Designing a minibinder against FlgN

The target is FlgN, a flagellar protein from Desulfovibrionaceae. Its site is mostly helical, with hydrophobic patches set among polar and charged side chains.

Target sequence: MTTRILENLSRQYQALKVLKFLQQEEFAHLKEFRPQSVGAVEFSIQELMRQIMAERQGARRMMHAINPSAKRLAELAETFGGEWENARTLLEKIDRLEQECAKQAEKSYSLALALFDQSSGYVDFFKKQLTPTRESYGPRGVFAKTKPAPAMLRGAL

Starting design, a 75-residue minibinder: MSEHEEKKEEIKKIIKSLIETMEAEASIKEKARFLTAQLSGLGEISEEERDAYLEEVEESDENAEEILEFLMGFL

Structure prediction before any mutation:
């Protein structure tokens, strides 16, 4: 059981390395004004996060199979025995990488928002020339091209 | 090869390893969907190709396996 938990943690860590790369790609595409490429990367990020969540749920199920009352893998340190140091190191790497991914996601969100504000100025100008002015706001129209990483990933481990 | 291209090749190897170590039975469609999405995000296939592959993957496990085998060739 603990060997499978270690393999699961290793997969989570490796998936987070892919996530960080994709988030850096997203930021670069935003800077270079490539909205279709941003969309493709966002789709990839969403699917990757879905996989990371599945892995985390699997680790939680294995943890609870060993100790139904456990809230954290550290409560299973005795069960891991000599392998606990490996598990703890993986957990630390996962936590550090999650923090880095969250920070990168915030940078991309801030940039996307700034780019949208510039576009909003053009939308108002265009509306004056072509159509009567009406107040209309759609929350999805404001953020349709870019999303931050889900809050659940930032706290998932 | 540039630093970016070297990093991208490292990422492809990670994706291959993730697919190979995932649970097999529960995940043939999940594996195919995952790989299709990652290759699109890496720019290896177009969004139009991505959407076509995803549609086929959702139709059957047989389609998913064919798509998975084909796309593994990009890694």
């Amino acid at each position: 059981m603990t060997t499978r938990i270690l393999e699961n943690l290793s997969r989570q860590y490796q998936a987070l390395k892919v996530l960080k790369f994709l988030q850096q790609e997203e930021f670069a595409h935003l800077k270079e004004f490539r909205p279709q490429s941003v969309g493709a990367v966002e789709f990839s990020i969403q699917e990757l996060m879905r996989q990371i969540m599945a892995e985390r749920q699997g680790a939680r199920r294995m943890m609870h199979a060993i100790n139904p009352s456990a809230k954290r893998l550290a409560e299973l340190a005795e069960t891991f025995g000599g392998e606990w140091e490996n598990a703890r190191t993986l957990l630390e790497k996962i936590d550090r990488l999650e923090q880095e991914c969250a920070k990168q996601a915030e940078k991309s969100y801030s940039l996307a928002l700034a780019l949208f504000d510039q576009s909003s100025g053009y939308v108002d100008f265009f509306k004056k020339q072509l159509t009567p002015t009406r107040e209309s706001y759609g929350p999805r129209g404001v953020f349709a091209k870019t999303k931050p990483a889900p809050a659940m990933l930032r706290g998932a481990l | 090869m540039s630093e970016h291209e070297e990093k991208k090749e490292e990422i492809k190897k990670i994706i291959k390893s993730l697919i190979e170590t995932m649970e097999a039975e529960a995940s043939i469609k999940e594996k195919a969907r995952f790989l299709t999405a990652q290759l699109s995000g890496l720019g290896e296939i177009s969004e139009e190709e991505r959407d076509a592959y995803l549609e086929e993957v959702e139709e059957s496990d047989e389609n998913a396996e064919e798509i998975l085998e084909f796309l593994m060739g990009f890694l």

All structures and binding effects here are computed estimates, and it would take experiments to confirm them.

At the start, binder helix 1 lies along target V18 and F21, helix 2 meets target S44, E47 and L48, and helix 3 reaches target A40 and F43. Each round makes its swaps on the baseline, the best design so far, and is judged against it.

Round 1 is K8W/G41I, and the prediction is that it greatly weakens binding. In helix 1, binder K8 rests on target F21, while G41 in helix 2 grazes target L22, A40, V41 and S44. The variant cannot be placed reliably, so there are no new contacts to read. A branched isoleucine may crowd the space beside the glycine, but the tryptophan could also be responsible.

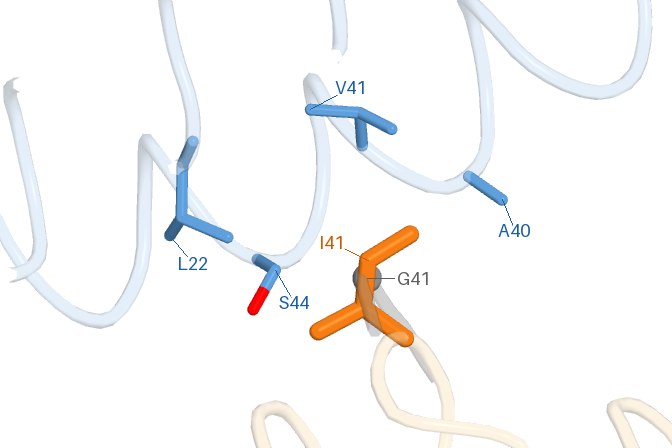
G41I is shown with target L22, A40, V41 and S44, with the old residue in gray, the new in orange and the target's residues in blue. Only one of the repeated predictions is pictured each time, with dashes for its possible hydrogen bonds; the text counts only contacts that most of the models share.

Under T21V/E47K, in round 2, the interface is predicted to become much weaker. Binder V21 in helix 1 leans on target R11, which the threonine only brushed. In helix 3, binder E47 touched target A40 and hydrogen-bonded to its backbone, whereas lysine finds no lasting partner. The salt bridge from binder E23 to target R4 also goes. These polar losses plausibly outweigh the added packing.

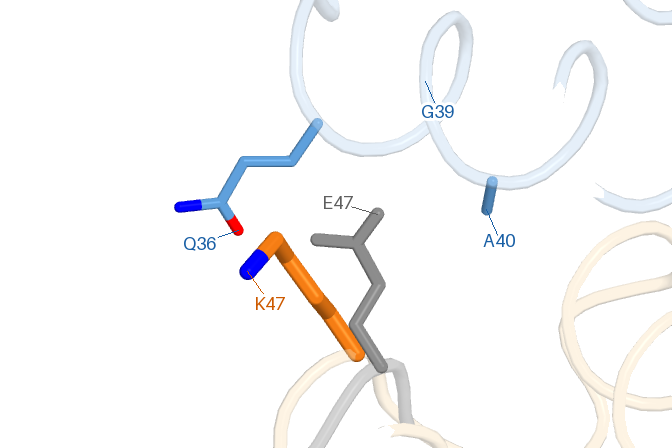
E47K is shown with target Q36, G39 and A40.

In round 3, the computed effect of H4W/L18M on binding is a reduction. Both swaps sit in helix 1. Binder W4 reproduces the histidine's contacts with target F21 and E25, including the hydrogen bond to E25, as both rings offer an NH. Binder M18 keeps the leucine's contact with target A15 but loses R11, and the bridge to target R4 disappears again. Suspicion falls on the methionine, though it is not tested alone.

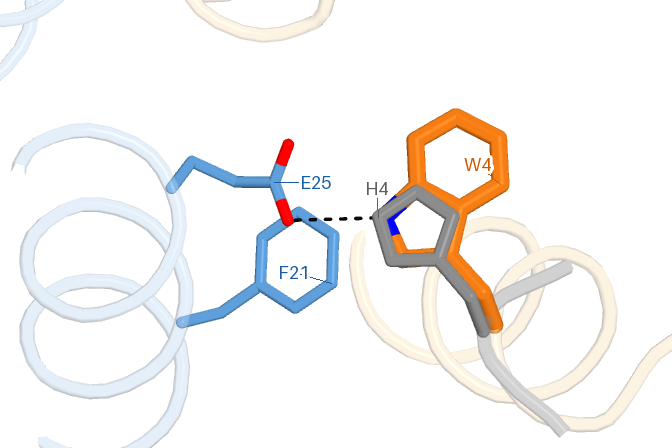
H4W is shown with target F21 and E25.

With K8V, in round 4, affinity is expected to stay put. Valine lies against target F21 as the lysine did, although binder H4 leaves that ring and binder R33 loses its salt bridge to target E47. Position 8 apparently does not need a charge. A tie is not carried forward, so the starting design remains the baseline.

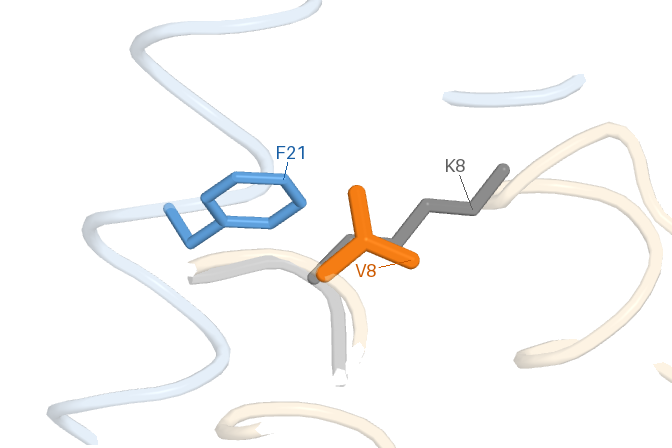
K8V is shown with target F21.

The L18F/T21Y variant of round 5 is predicted to bind worse. Binder F18 gives up the leucine's place on target R11 and A15 and lies against Q51 and E55 instead. Binder Y21, like the threonine, only skims target R11, and the bridge to target R4 is lost. Both replacements of L18 thus let go of R11, which hints that leucine fits this spot better.

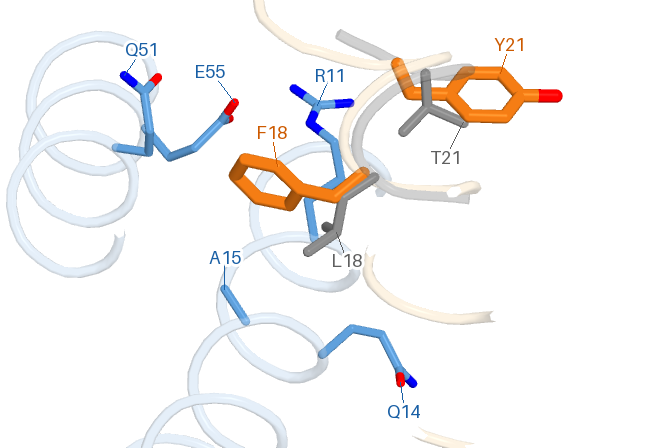
L18F/T21Y is shown with target R11, Q14, A15, Q51 and E55.

For round 6, the prediction is that G41Y leaves binding essentially unchanged. Where glycine hardly reached the target, tyrosine contacts its L22, E25, H29, A40 and V41 and hydrogen-bonds to E25 and H29. However, binder H4 and K8 come off target F21, and binder E10 loses its salt bridge to target K17. Gains on one helix seem to be paid for on another, and the swap is not kept.

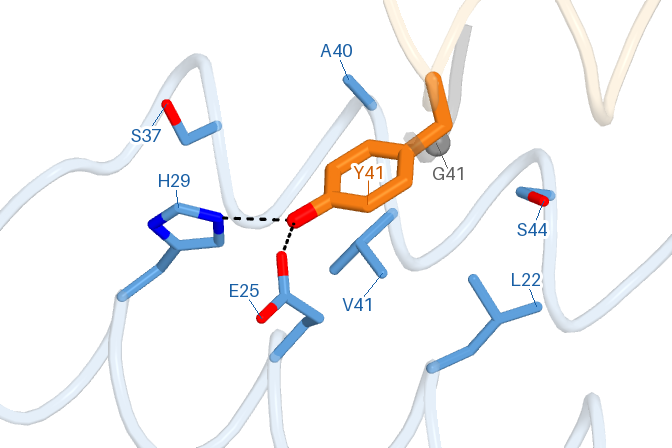
G41Y is shown with target L22, E25, H29, A40 and V41.

Under I15F, in round 7, the modelled interface becomes much weaker. Either side chain at this helix 1 position touches target V18. The losses appear in helix 2, where binder R33 gives up its salt bridge to target E47 and binder A37 its backbone hydrogen bond to target S44. The larger ring probably acts as a wedge, disturbing how the neighbouring helix sits.

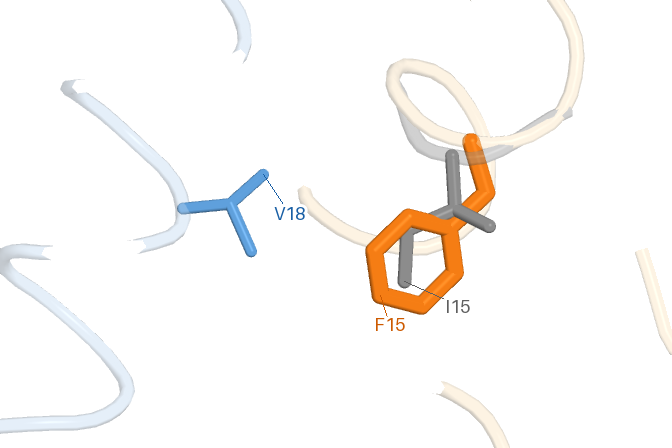
I15F is shown with target V18.

In round 8, the predicted effect of Q38Y/E47D on binding is a large reduction. Binder Q38, in helix 2, hydrogen-bonds to both the backbone and side chain of target S44, and tyrosine trades this for contact with target V18 and L48. The shorter D47 loses the hydrogen bond to target A40. Other contacts come and go, but each swap removes hydrogen bonding that depends on exact reach, so either could be costly.

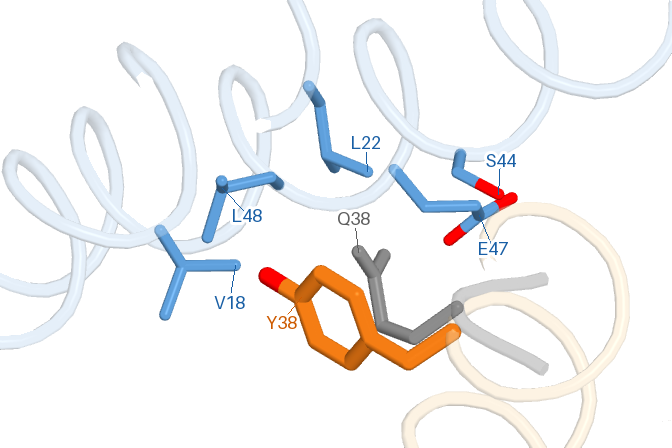
Q38Y is shown with target V18, L22, S44, E47 and L48.

With M22Y, in round 9, predicted affinity holds about steady. Tyrosine rests on target Q51 just as the methionine did. This helix 1 position seems to have room for a ring but little use for one, and the baseline stands.

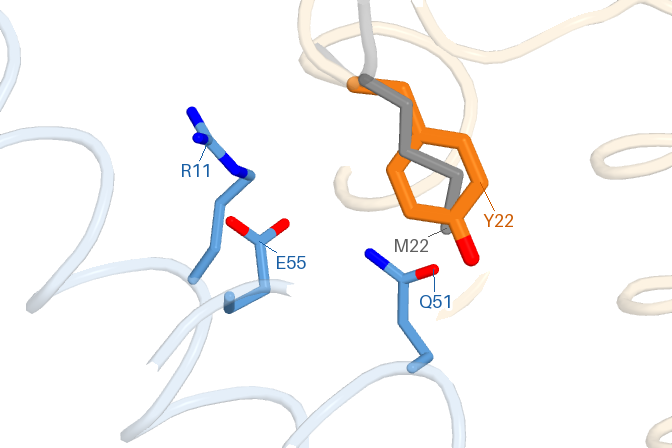
M22Y is shown with target R11, Q51 and E55.

The L54Q variant of round 10 is expected to bind about as well as the baseline. In helix 3, glutamine keeps the leucine's contact with target F43. Binder L18 gains target Q14, while the salt bridges to target R4, K17 and E47 all vanish. That suggests these bridges count for little, and cautions against blaming earlier setbacks on them alone. The swap is set aside.

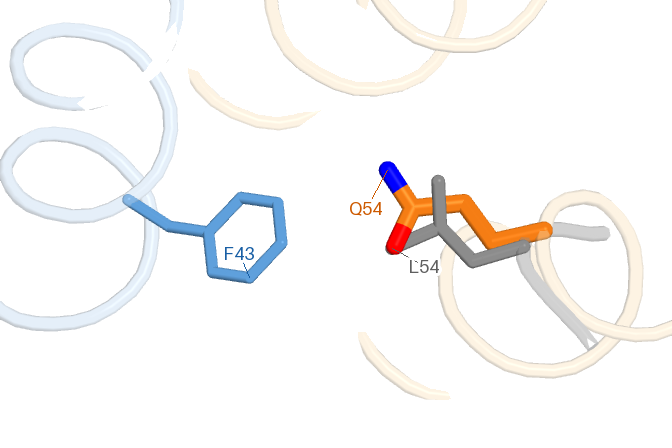
L54Q is shown with target F43.

For round 11, the prediction is that S40F strengthens binding. Binder S40, in helix 2, only grazes target A40, whereas phenylalanine settles against both A40 and F43. Binder L18 also gains target Q14. Covering this hydrophobic patch likely more than repays the salt bridges lost to target K17 and E47. S40F joins the baseline.

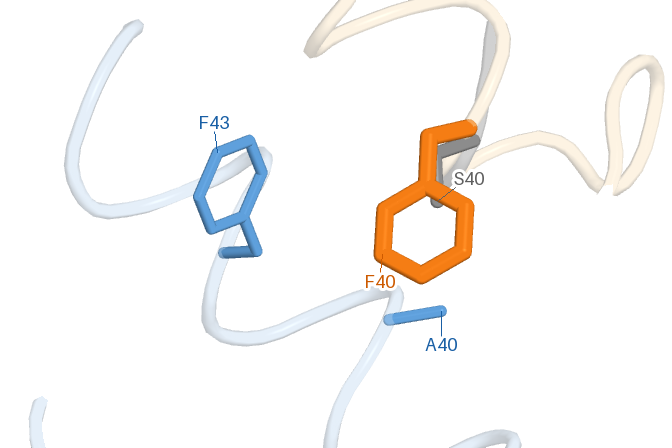
S40F is shown with target A40 and F43.

Under S17N/R33F, in round 12, the interface is predicted to become stronger. In helix 1, binder S17 had no stable partner, but the longer asparagine hydrogen-bonds to target Q14. In helix 2, binder R33 by now scarcely meets target E47, while phenylalanine lies against both F43 and E47. Binder F34 picks up target E47 too, and binder E23 leaves target R11. The hydrogen bond, the aromatic packing or both may explain the gain, and both swaps are carried forward.

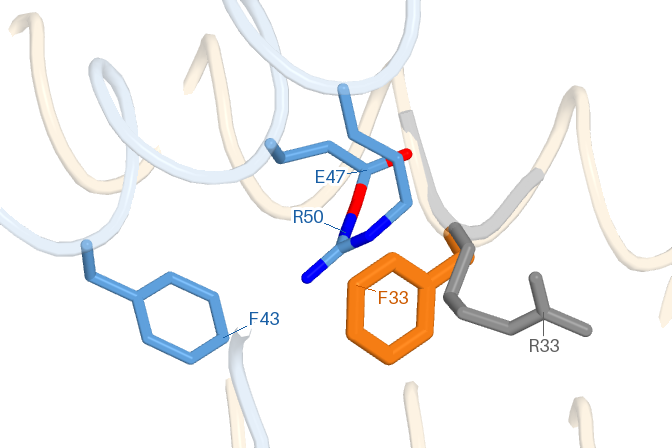
R33F is shown with target F43, E47 and R50.

In round 13, the computed effect of E58A, judged against the new baseline, is neutral. Neither glutamate nor alanine at this helix 3 position holds a contact with the target, which fits the result. The baseline keeps E58.

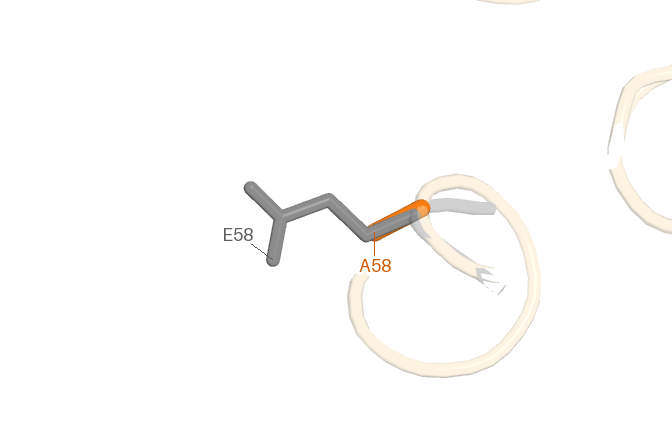
E58A is shown, with no target residue near enough to draw.

With K7F/L42F, in round 14, affinity is expected to fall sharply. Binder position 7 in helix 1 and position 42 in helix 2 touch target F21 before and after, and F42 adds target L22. Yet the binder shifts on the target, and its H4 stops packing against target E25. Two more rings around F21 may be more than the original arrangement can hold.

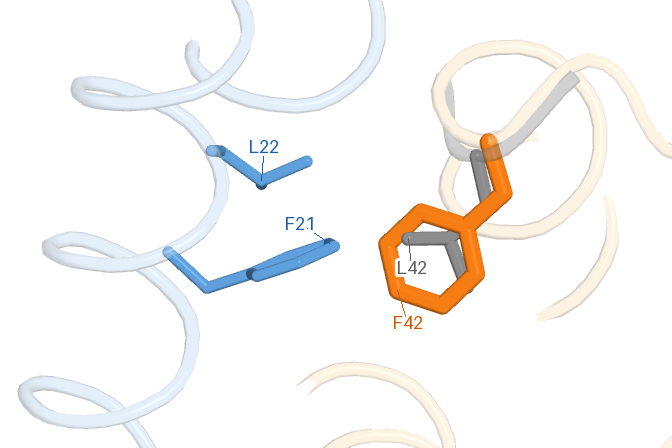
L42F is shown with target F21 and L22.

The R50L variant of round 15 is predicted to bind about as well as the baseline. In helix 3, leucine leans on target F43 as the arginine did, while binder F34 loses target E47. The arginine's hydrocarbon stem presumably supplies that packing, so leucine can stand in without adding anything. Binder R50 stays.

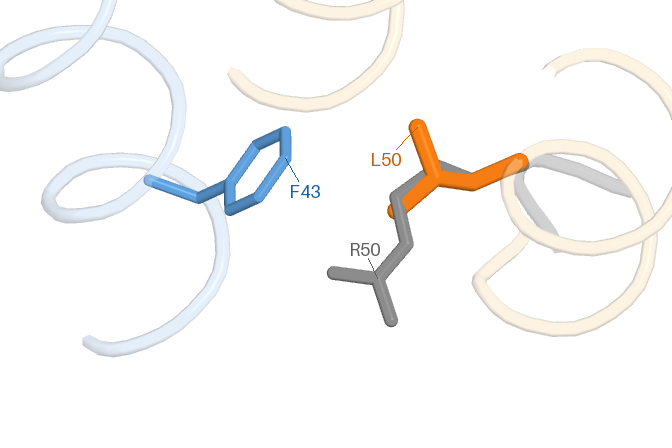
R50L is shown with target F43.

For round 16, the prediction is that E30D/E58A strengthens binding. Neither glutamate had a lasting target contact. Now binder D30, in helix 2, forms a salt bridge with target R134, and A58 brushes target loop residues Y137 and G138. Since E58A alone was neutral on this same baseline, the gain appears to need E30D. The small alanine may help by making room for the loop, but E30D is not tested alone. Both swaps are kept.

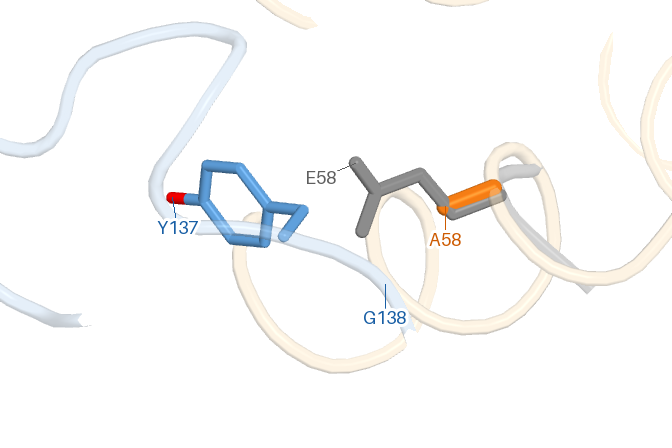
E58A is shown with target Y137 and G138, with the old binder laid onto the new pose.

The best design overall is S17N/E30D/R33F/S40F/E58A. It is predicted to bind far better than the start, and its interface is modelled with confidence.

Final sequence: MSEHEEKKEEIKKIIKNLIETMEAEASIKDKAFFLTAQLFGLGEISEEERDAYLEEVAESDENAEEILEFLMGFL

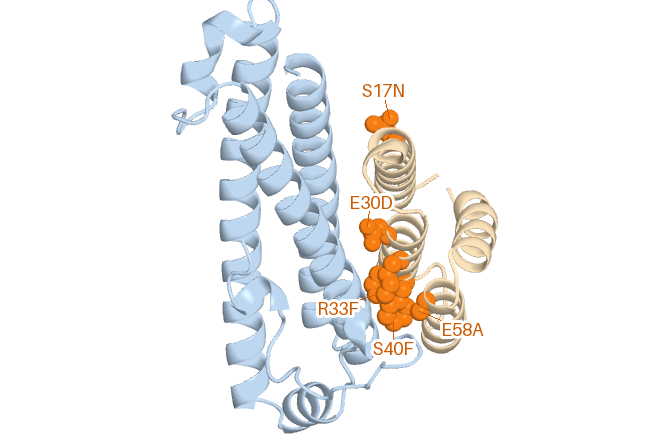
The whole final complex is shown with the target in pale blue, the binder in pale orange and the side chains that differ from the start as orange spheres.

What does FlgN want from a binder? The predictions favor hydrophobic cover around target F43, supplied by binder F40 and F33 together with A37, R50 and L54, with binder F34 nearby on target L48. Along target A15, V18 and F21, they favor keeping the aliphatic binder residues I11, I14, I15, L18 and L42, although I11 and I14 are never varied.

The favored polar side chains are those with suitable reach: binder Q38 to target S44, N17 to target Q14, H4 to target E25 and D30 to target R134. In the final model, binder R50 and D51 also hydrogen-bond to target Y137, so the earlier tolerance of R50L may no longer hold.

The predictions argue against phenylalanine at binder position 15. With less certainty, because the swaps come in pairs, they also disfavor extra rings around target F21 and the replacements tried for binder L18, Q38 and E47. Added bulk seems to pay where it covers open hydrophobic surface while leaving the binder seated as before.